Interviewer: The target is a multiubiquitin domain-containing protein from Bradyrhizobium, possibly just one domain of it.

Target sequence: MANDKEKEVKIVVNGTEHPVAKGTLTFDELTQIAFPGHPTDPNIVFSVTYDKAAQKPDHGSLLPGQEVEVKNHTVFDVTQTNRS

Starting binder sequence: SSEEERLRREAYVIILKELYSKVQLVLVDLIEAYRKKGLSKELKEAQEEFQKVNEKYHEIIASPYISDEKFNELKKEMENLKIKFEEALKEVQ

This is the structural model for those sequences.
Amino acid sequence: MANDKEKEVKIVVNGTEHPVAKGTLTFDELTQIAFPGHPTDPNIVFSVTYDKAAQKPDHGSLLPGQEVEVKNHTVFDVTQTNRS
Amino acid sequence: SSEEERLRREAYVIILKELYSKVQLVLVDLIEAYRKKGLSKELKEAQEEFQKVNEKYHEIIASPYISDEKFNELKKEMENLKIKFEEALKEVQ
């Protein structure tokens, strides 16, 4: 469609630019962007934080089952860690 | 004790995550400035430099144990990179 590019924004995930549809992203979508094809392992916990989001407050933590509204240059830190 | 080691690791993770976030935010401003001026080589170099720190950060954060040496080394690398990116941003603005 002639306007598909106008419906995309560039976000940054772990320092890498990633084009996504304008709108919201889920916790699960962000973990897949950062670690594509990651296995399900009950001892691995993902952490997602954001800044410059298209919502207020524009920074914080994203928990499983939550969504965040994104815009150009929304920034994500996605990490995995062992359960302690 | 193992409880002291766990608490020390948790403190290290908090410090490293906060610093990593600050470096990434400066990087985003820097690559935008480079893109606006058509400085593609500088943009690519900044991304590549950040990715080296990013690889170390994710390896360390995923580990169940973080030695004092690895913590101090990564913390220093991120601090230095933050300063470097901030100075580059001033130069390109």

Designer: Every structure and binding outcome here is computed, with no measurement behind it.

Interviewer: Does the first step, p.Asn54Asp, weaken the binder's hold on the target?

Designer: Yes, the predicted hold is reduced. Asn54, in the binder's second helix, only grazes the target's Asn14, and the variant has no reliable bound model. A negative charge may be unwelcome there, though so faint a contact explains little.

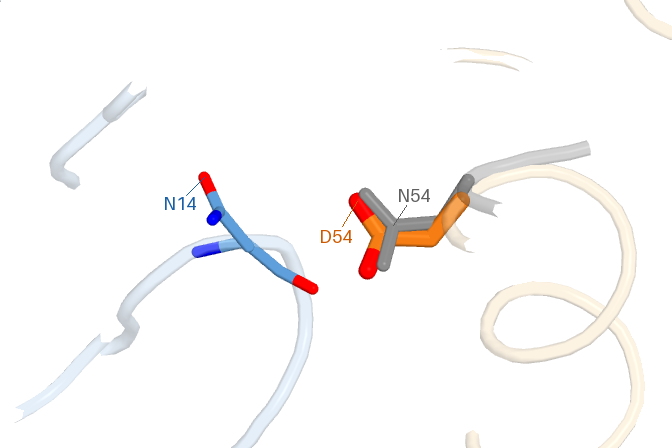
Binder replacement p.Asn54Asp near target Asn14, with the old side chain gray, the new one orange and target residues blue. Only one of the repeated predictions is pictured each time, with dashes for its possible hydrogen bonds; the discussion ignores those that don't recur across predictions.

Interviewer: Would p.Glu10Ser, p.Gln47Asn and p.His58Leu together compromise the hold?

Designer: Likely so; the prediction is poorer, with no dependable placement. Binder Glu10 has no lasting contact and Gln47 just brushes target Glu17, but His58 hydrogen-bonds to target Asn14 and rests against Thr79. Leucine cannot make that bond, which may matter, although no replacement is isolated.

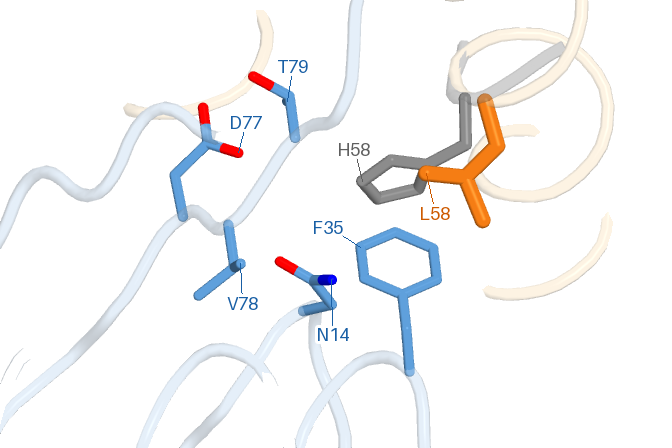
Binder p.His58Leu, laid onto the earlier pose, with target Asn14, Val78 and Thr79.

Interviewer: Does p.Gln24Val give better affinity than the best design so far?

Designer: No, poorer predicted affinity. From the binder's first helix, Gln24 lies against target Val12, Asn14, Gly15 and Val75, and hydrogen-bonds to the backbone of Asn14, Gly15 and Phe76. Valine is shorter and lacks the amide, which probably explains why the binding position becomes uncertain.

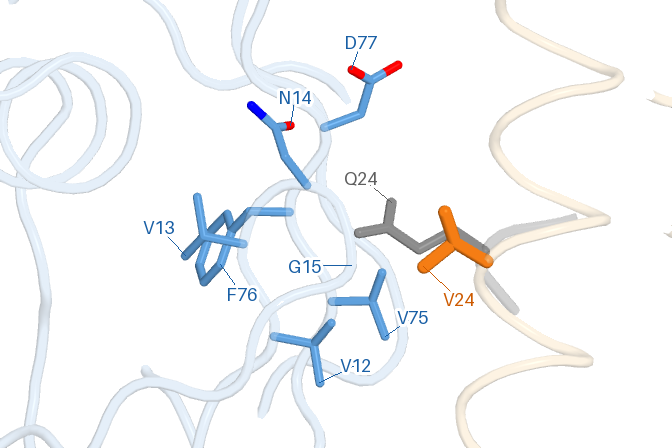
Binder p.Gln24Val with target Val12, Asn14, Gly15, Val75 and Phe76.

Interviewer: Is p.Leu25Phe predicted to be an improvement?

Designer: No, a step backward. Binder Leu25 nestles against target Asp51, Lys52 and Val75, while the variant has no convincing fit. Phenylalanine is also hydrophobic, so its larger, rigid ring may be the difficulty.

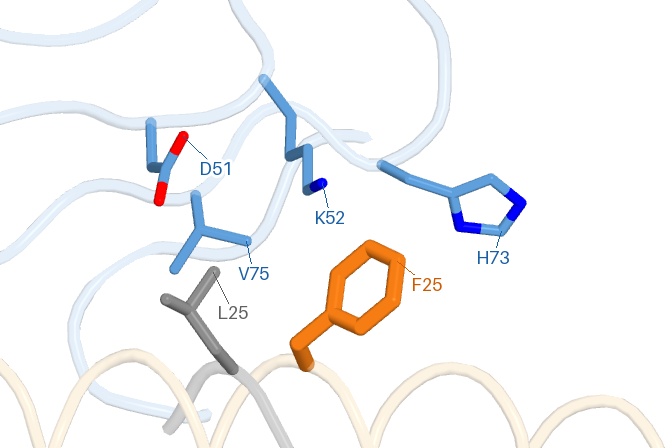
Binder p.Leu25Phe with target Asp51, Lys52 and Val75.

Interviewer: Do p.Glu10Ala, p.Ile14Ala and p.Tyr57Phe reduce the hold?

Designer: No, the predicted hold is about the same, and the starting design stays. Binder positions 10 and 14 make no steady contact before or after. Phe57 keeps the tyrosine's packing on target Thr79 but lacks the hydroxyl that bonds to Asp77. Binder Ser21 and Gln24 gain bonds to Asp77, perhaps compensating, while those from Gln51 to target Thr16 and His58 to target Asn14 disappear.

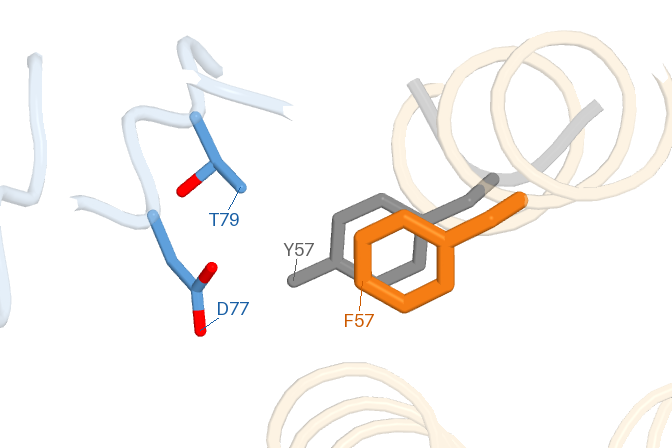
Binder p.Tyr57Phe with target Asp77 and Thr79.

Interviewer: Would p.Arg6Lys, p.Arg35Met and p.Phe50Asp compromise the hold?

Designer: Yes, it is expected to suffer, and no trustworthy complex emerges. Binder Arg6 has no stable contact. Arg35 forms a salt bridge with target Glu17, despite the like-charged Lys10 nearby, and Phe50 covers target Gly15. Losing the bridge or putting a charge against that glycine could each be costly.

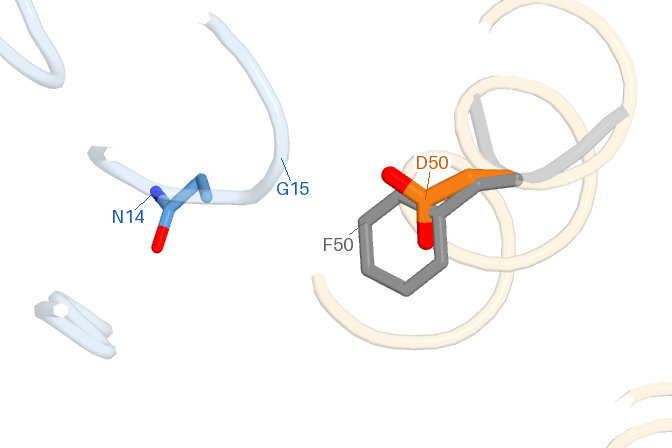
Binder p.Phe50Asp, laid onto the earlier pose, with target Asn14 and Gly15.

Interviewer: Does p.Asp29Met give better affinity?

Designer: No, computed affinity is poorer. Binder Asp29 makes a salt bridge with target Lys52, which neutral methionine cannot do. The variant's placement is unclear, suggesting that this charge pair helps position the first helix.

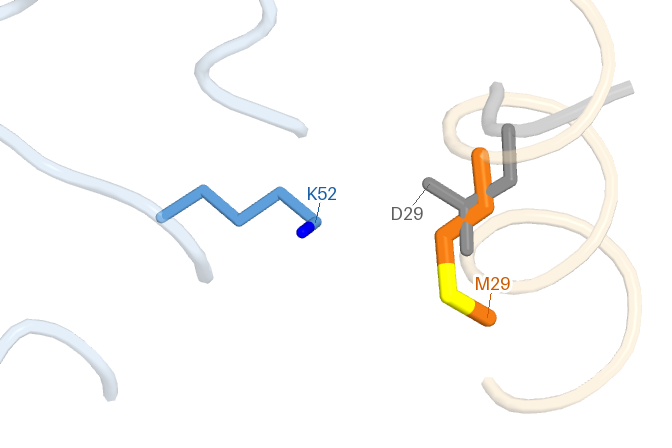
Binder p.Asp29Met with target Lys52.

Interviewer: Is the variant with p.Arg6Tyr, p.Gln47Arg and p.Asn54Tyr an improvement?

Designer: No, a predicted setback, without a credible bound structure. Binder Arg6 makes no steady contact, while Gln47 and Asn54 merely skim target Glu17 and Asn14. Extra bulk might crowd the interface, but these contacts don't identify a cause.

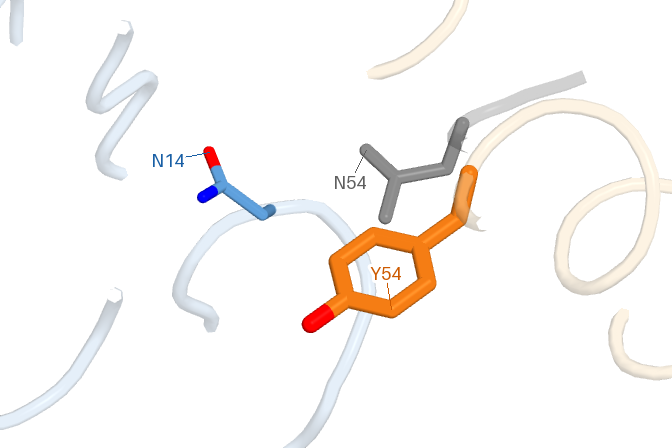
Binder p.Asn54Tyr with target Asn14.

Interviewer: Do p.Lys17Ala, p.His58Gln and p.Ser63Ala loosen the hold?

Designer: No, the predicted hold becomes far firmer, and all three carry forward in the best design so far. Binder Lys17 bonds to target Ser47 and Thr79, whereas Ala17 only grazes Asp77. Gln58 trades the histidine's contacts with target Asn14 and Thr79 for a hydrogen bond to the backbone of Val78. Binder position 63, in a loop, has no steady contact either way. A flexible amide reaching a strand's backbone is a plausible benefit, but this step cannot assign the credit.

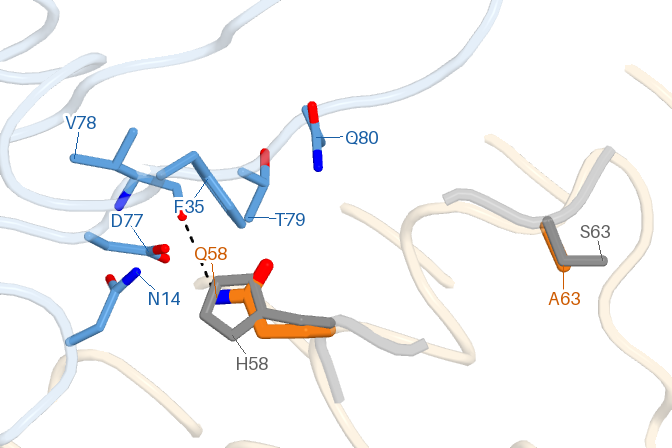
Binder p.His58Gln and p.Ser63Ala with target Asn14, Val78 and Thr79.

Interviewer: Would p.Leu27Ser compromise that design's hold?

Designer: Yes, severely, by prediction. Binder Leu27 now lies against target Gly15, and serine loses that contact. Packing of binder Gln24 on target Val12, and of Tyr57 on target Asp77, also goes. Glycine has no side chain, so the binder probably has to supply the bulk here.

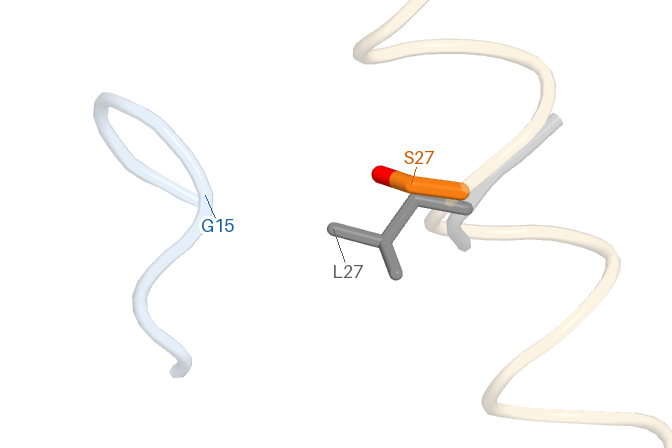
Binder p.Leu27Ser with target Gly15.

Interviewer: Does p.Leu27Ala give better affinity than the best design so far?

Designer: No, far poorer predicted affinity, with no settled pose. Alanine is nonpolar and suits helices, yet it fares badly too. That points to leucine's size and reach toward target Gly15, beyond any problem with serine's polarity.

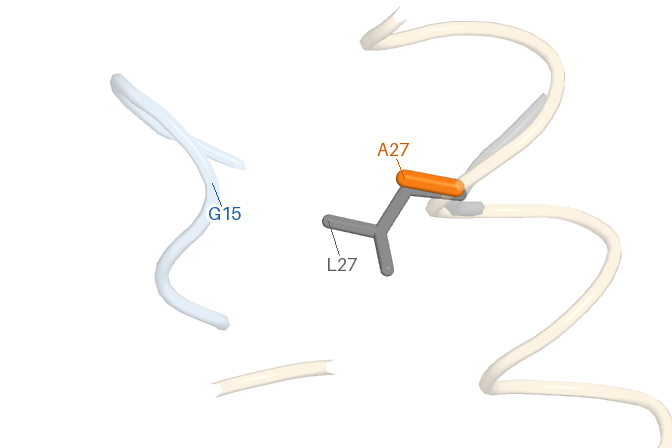
Binder p.Leu27Ala, laid onto the earlier pose, with target Gly15.

Interviewer: Are p.Ile31Met, p.Tyr57Phe and p.Ile61Phe together an improvement?

Designer: No, a large step backward in the prediction. Binder Ile31 sits against target Glu17, while methionine only brushes it and Val12. Phe57 keeps target Thr79 but loses both bonding and packing with Asp77. Phe61 extends the isoleucine's contact from target Thr79 to Gln80, without rescuing the set. Phe57 appeared earlier without a net cost, in another background, so the blame is uncertain.

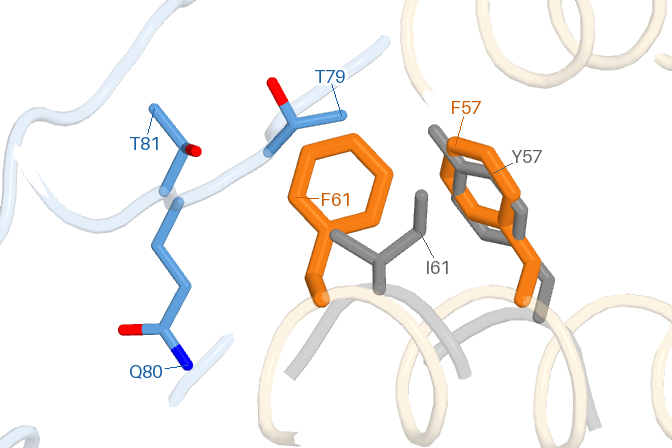
Binder p.Ile61Phe and p.Tyr57Phe, with the old binder laid onto the new pose, beside target Thr79, Gln80 and Thr81.

Interviewer: Do p.Tyr20Phe, p.Gln24Asn and p.Phe50Met reduce the hold?

Designer: Yes, the modelled hold falls sharply. Binder Phe20 keeps target Asp77 and adds Asn14, and Met50 still covers Gly15. Asn24 retains backbone bonds to target Gly15 and Phe76 and gains a bond to Asp77, but loses the Asn14 backbone bond and the packing on Val12, Asn14 and Gly15. Although other contacts form, binder Gln51 loses its bonds to target Asn14 and Thr16, and Tyr57 its bond to Asp77. The shorter amide may disturb this network, but it isn't tested alone.

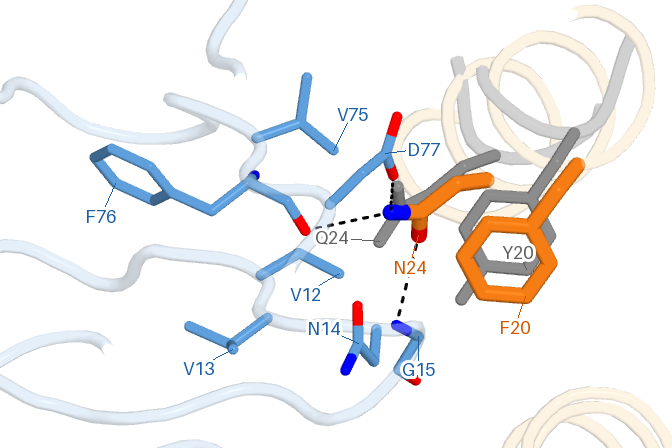
Binder p.Gln24Asn and p.Tyr20Phe with target Val12, Asn14, Gly15, Phe76 and Asp77.

Interviewer: Would p.Tyr57Arg compromise the hold?

Designer: Very likely; the predicted loss is large, and the pose is unresolved. Binder Tyr57 bonds to target Asp77 and lies against both it and Thr79. Arginine could in principle pair with the aspartate, but apparently cannot stand in for the ring's packing.

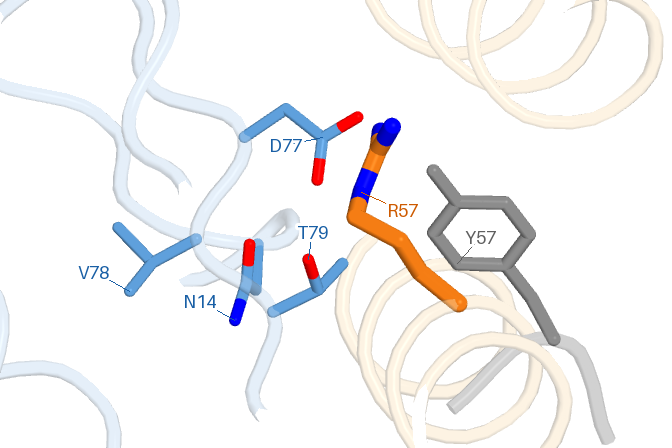
Binder p.Tyr57Arg, laid onto the earlier pose, with target Asp77 and Thr79.

Interviewer: Do p.Leu25Glu, p.Glu32Leu and p.Gln47Arg give better affinity?

Designer: No, much poorer computed affinity, with no reliable complex. Binder Leu25 contacts target Asp51, Lys52 and Val75, Glu32 leans on His73, and Gln47 grazes Glu17. Glutamate at 25 would put a charge near an aspartate and a valine, a plausible penalty, though the others may contribute.

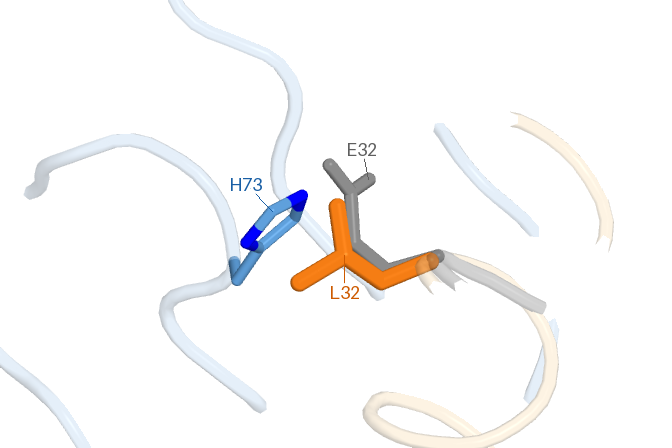
Binder p.Glu32Leu, laid onto the earlier pose, with target His73.

Interviewer: Is p.Tyr20Phe alone an improvement?

Designer: No, it is predicted to be roughly equal, and isn't kept. The binder's ring still meets target Asp77 and now touches Asn14, as does binder Phe50. The hydroxyl seems dispensable, so the earlier loss involving Phe20 more likely stems from Asn24, Met50 or the combination.

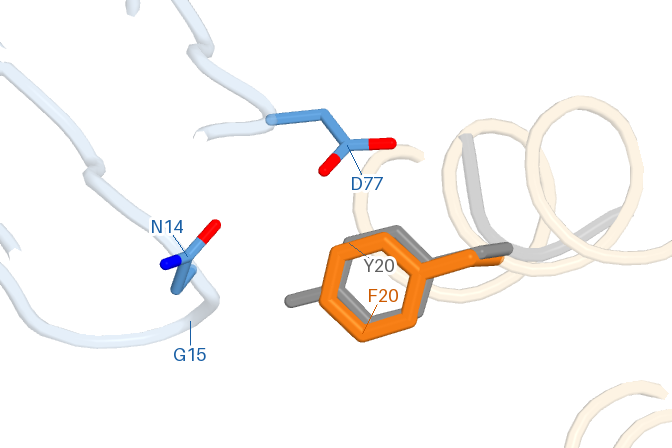
Binder p.Tyr20Phe with target Asn14, Gly15 and Asp77.

Interviewer: Do p.Val28Glu, p.Tyr57Ala and p.Gln58Gly weaken the hold?

Designer: Yes, greatly, in a prediction that yields no clear placement. Binder Val28 fits against target Val12 and His73, Tyr57 engages Asp77 and Thr79, and Gln58 bonds to the Val78 backbone. The set adds charge to a nonpolar contact, removes a ring and puts glycine in a helix; any of these could hurt.

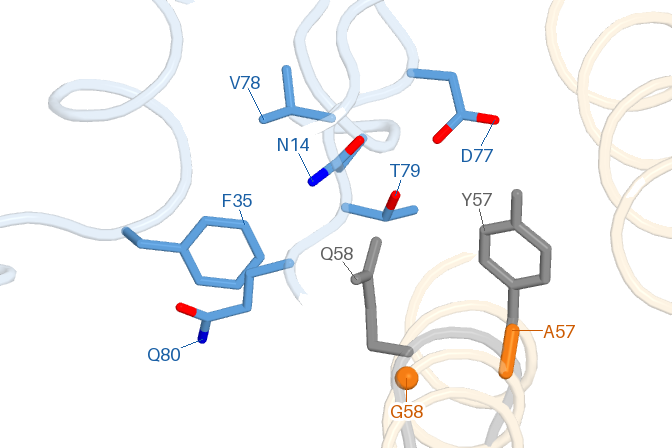
Binder p.Gln58Gly and p.Tyr57Ala, laid onto the earlier pose, with target Asp77, Val78 and Thr79.

Interviewer: Would p.Ala17Lys compromise the hold?

Designer: Unlikely; the predicted hold tightens, making this the best design so far. Where alanine scarcely reaches target Asp77, the restored lysine forms a salt bridge with it and a hydrogen bond to Thr79. Binder Ile61 also gains a backbone bond to target Thr81. This suggests the earlier gain comes from Gln58, Ala63 or both, despite the loss of lysine.

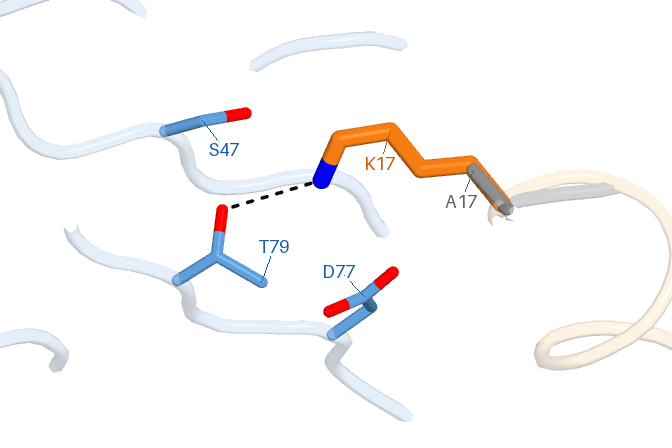
Binder p.Ala17Lys with target Ser47, Asp77 and Thr79.

Interviewer: Does p.Gln24Val give better affinity in this background?

Designer: No, far poorer predicted affinity, again with no dependable pose. Binder Gln24 still touches target Val12 and Gly15 and bonds to the backbone of Asn14, Gly15 and Phe76. The gains elsewhere apparently cannot make up for losing its amide.

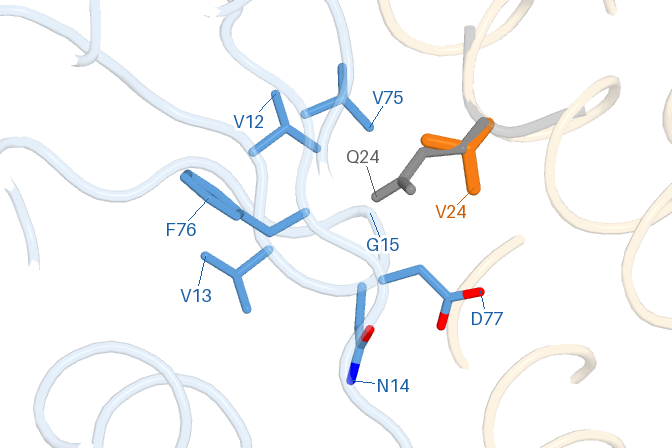
Binder p.Gln24Val with target Val12, Asn14, Gly15 and Phe76.

Interviewer: Which design is best overall?

Designer: The one with Lys17 restored, which differs from the start by p.His58Gln and p.Ser63Ala. It is predicted to bind far better, with a confidently modelled interface.

Final binder sequence: SSEEERLRREAYVIILKELYSKVQLVLVDLIEAYRKKGLSKELKEAQEEFQKVNEKYQEIIAAPYISDEKFNELKKEMENLKIKFEEALKEVQ

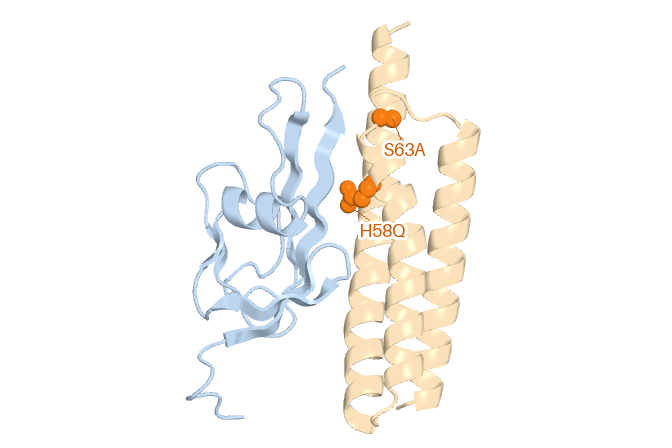
The whole final complex, with the target pale blue, the binder pale orange and the side chains changed by p.His58Gln and p.Ser63Ala as orange spheres.

Interviewer: What does this target want from a binder?

Designer: The predictions favor a first helix with glutamine at 24 to bond to the target's backbone, and well-fitted nonpolar residues around it: Leu25 against target Asp51, Lys52 and Val75, Leu27 over Gly15, and probably Val28 against Val12 and His73. They also favor complementary charges, with binder Lys17 facing target Asp77, Asp29 facing Lys52 and, less certainly, Arg35 facing Glu17. Either tyrosine or phenylalanine serves at binder position 20.

On the second helix, they favor an aromatic ring at 57 against target Thr79, and Gln58 reaching the Val78 backbone, though its benefit is never separated from that of Ala63 in the loop. Binder Phe50 over target Gly15, Gln51 bonding to Asn14 and Thr16, and Ile61 on Thr79 complete that side, but none is tested alone.

The predictions argue against valine at binder position 24, a bulky ring at 25, small side chains at 27, losing the charge at 29, aspartate at 54 and arginine at 57.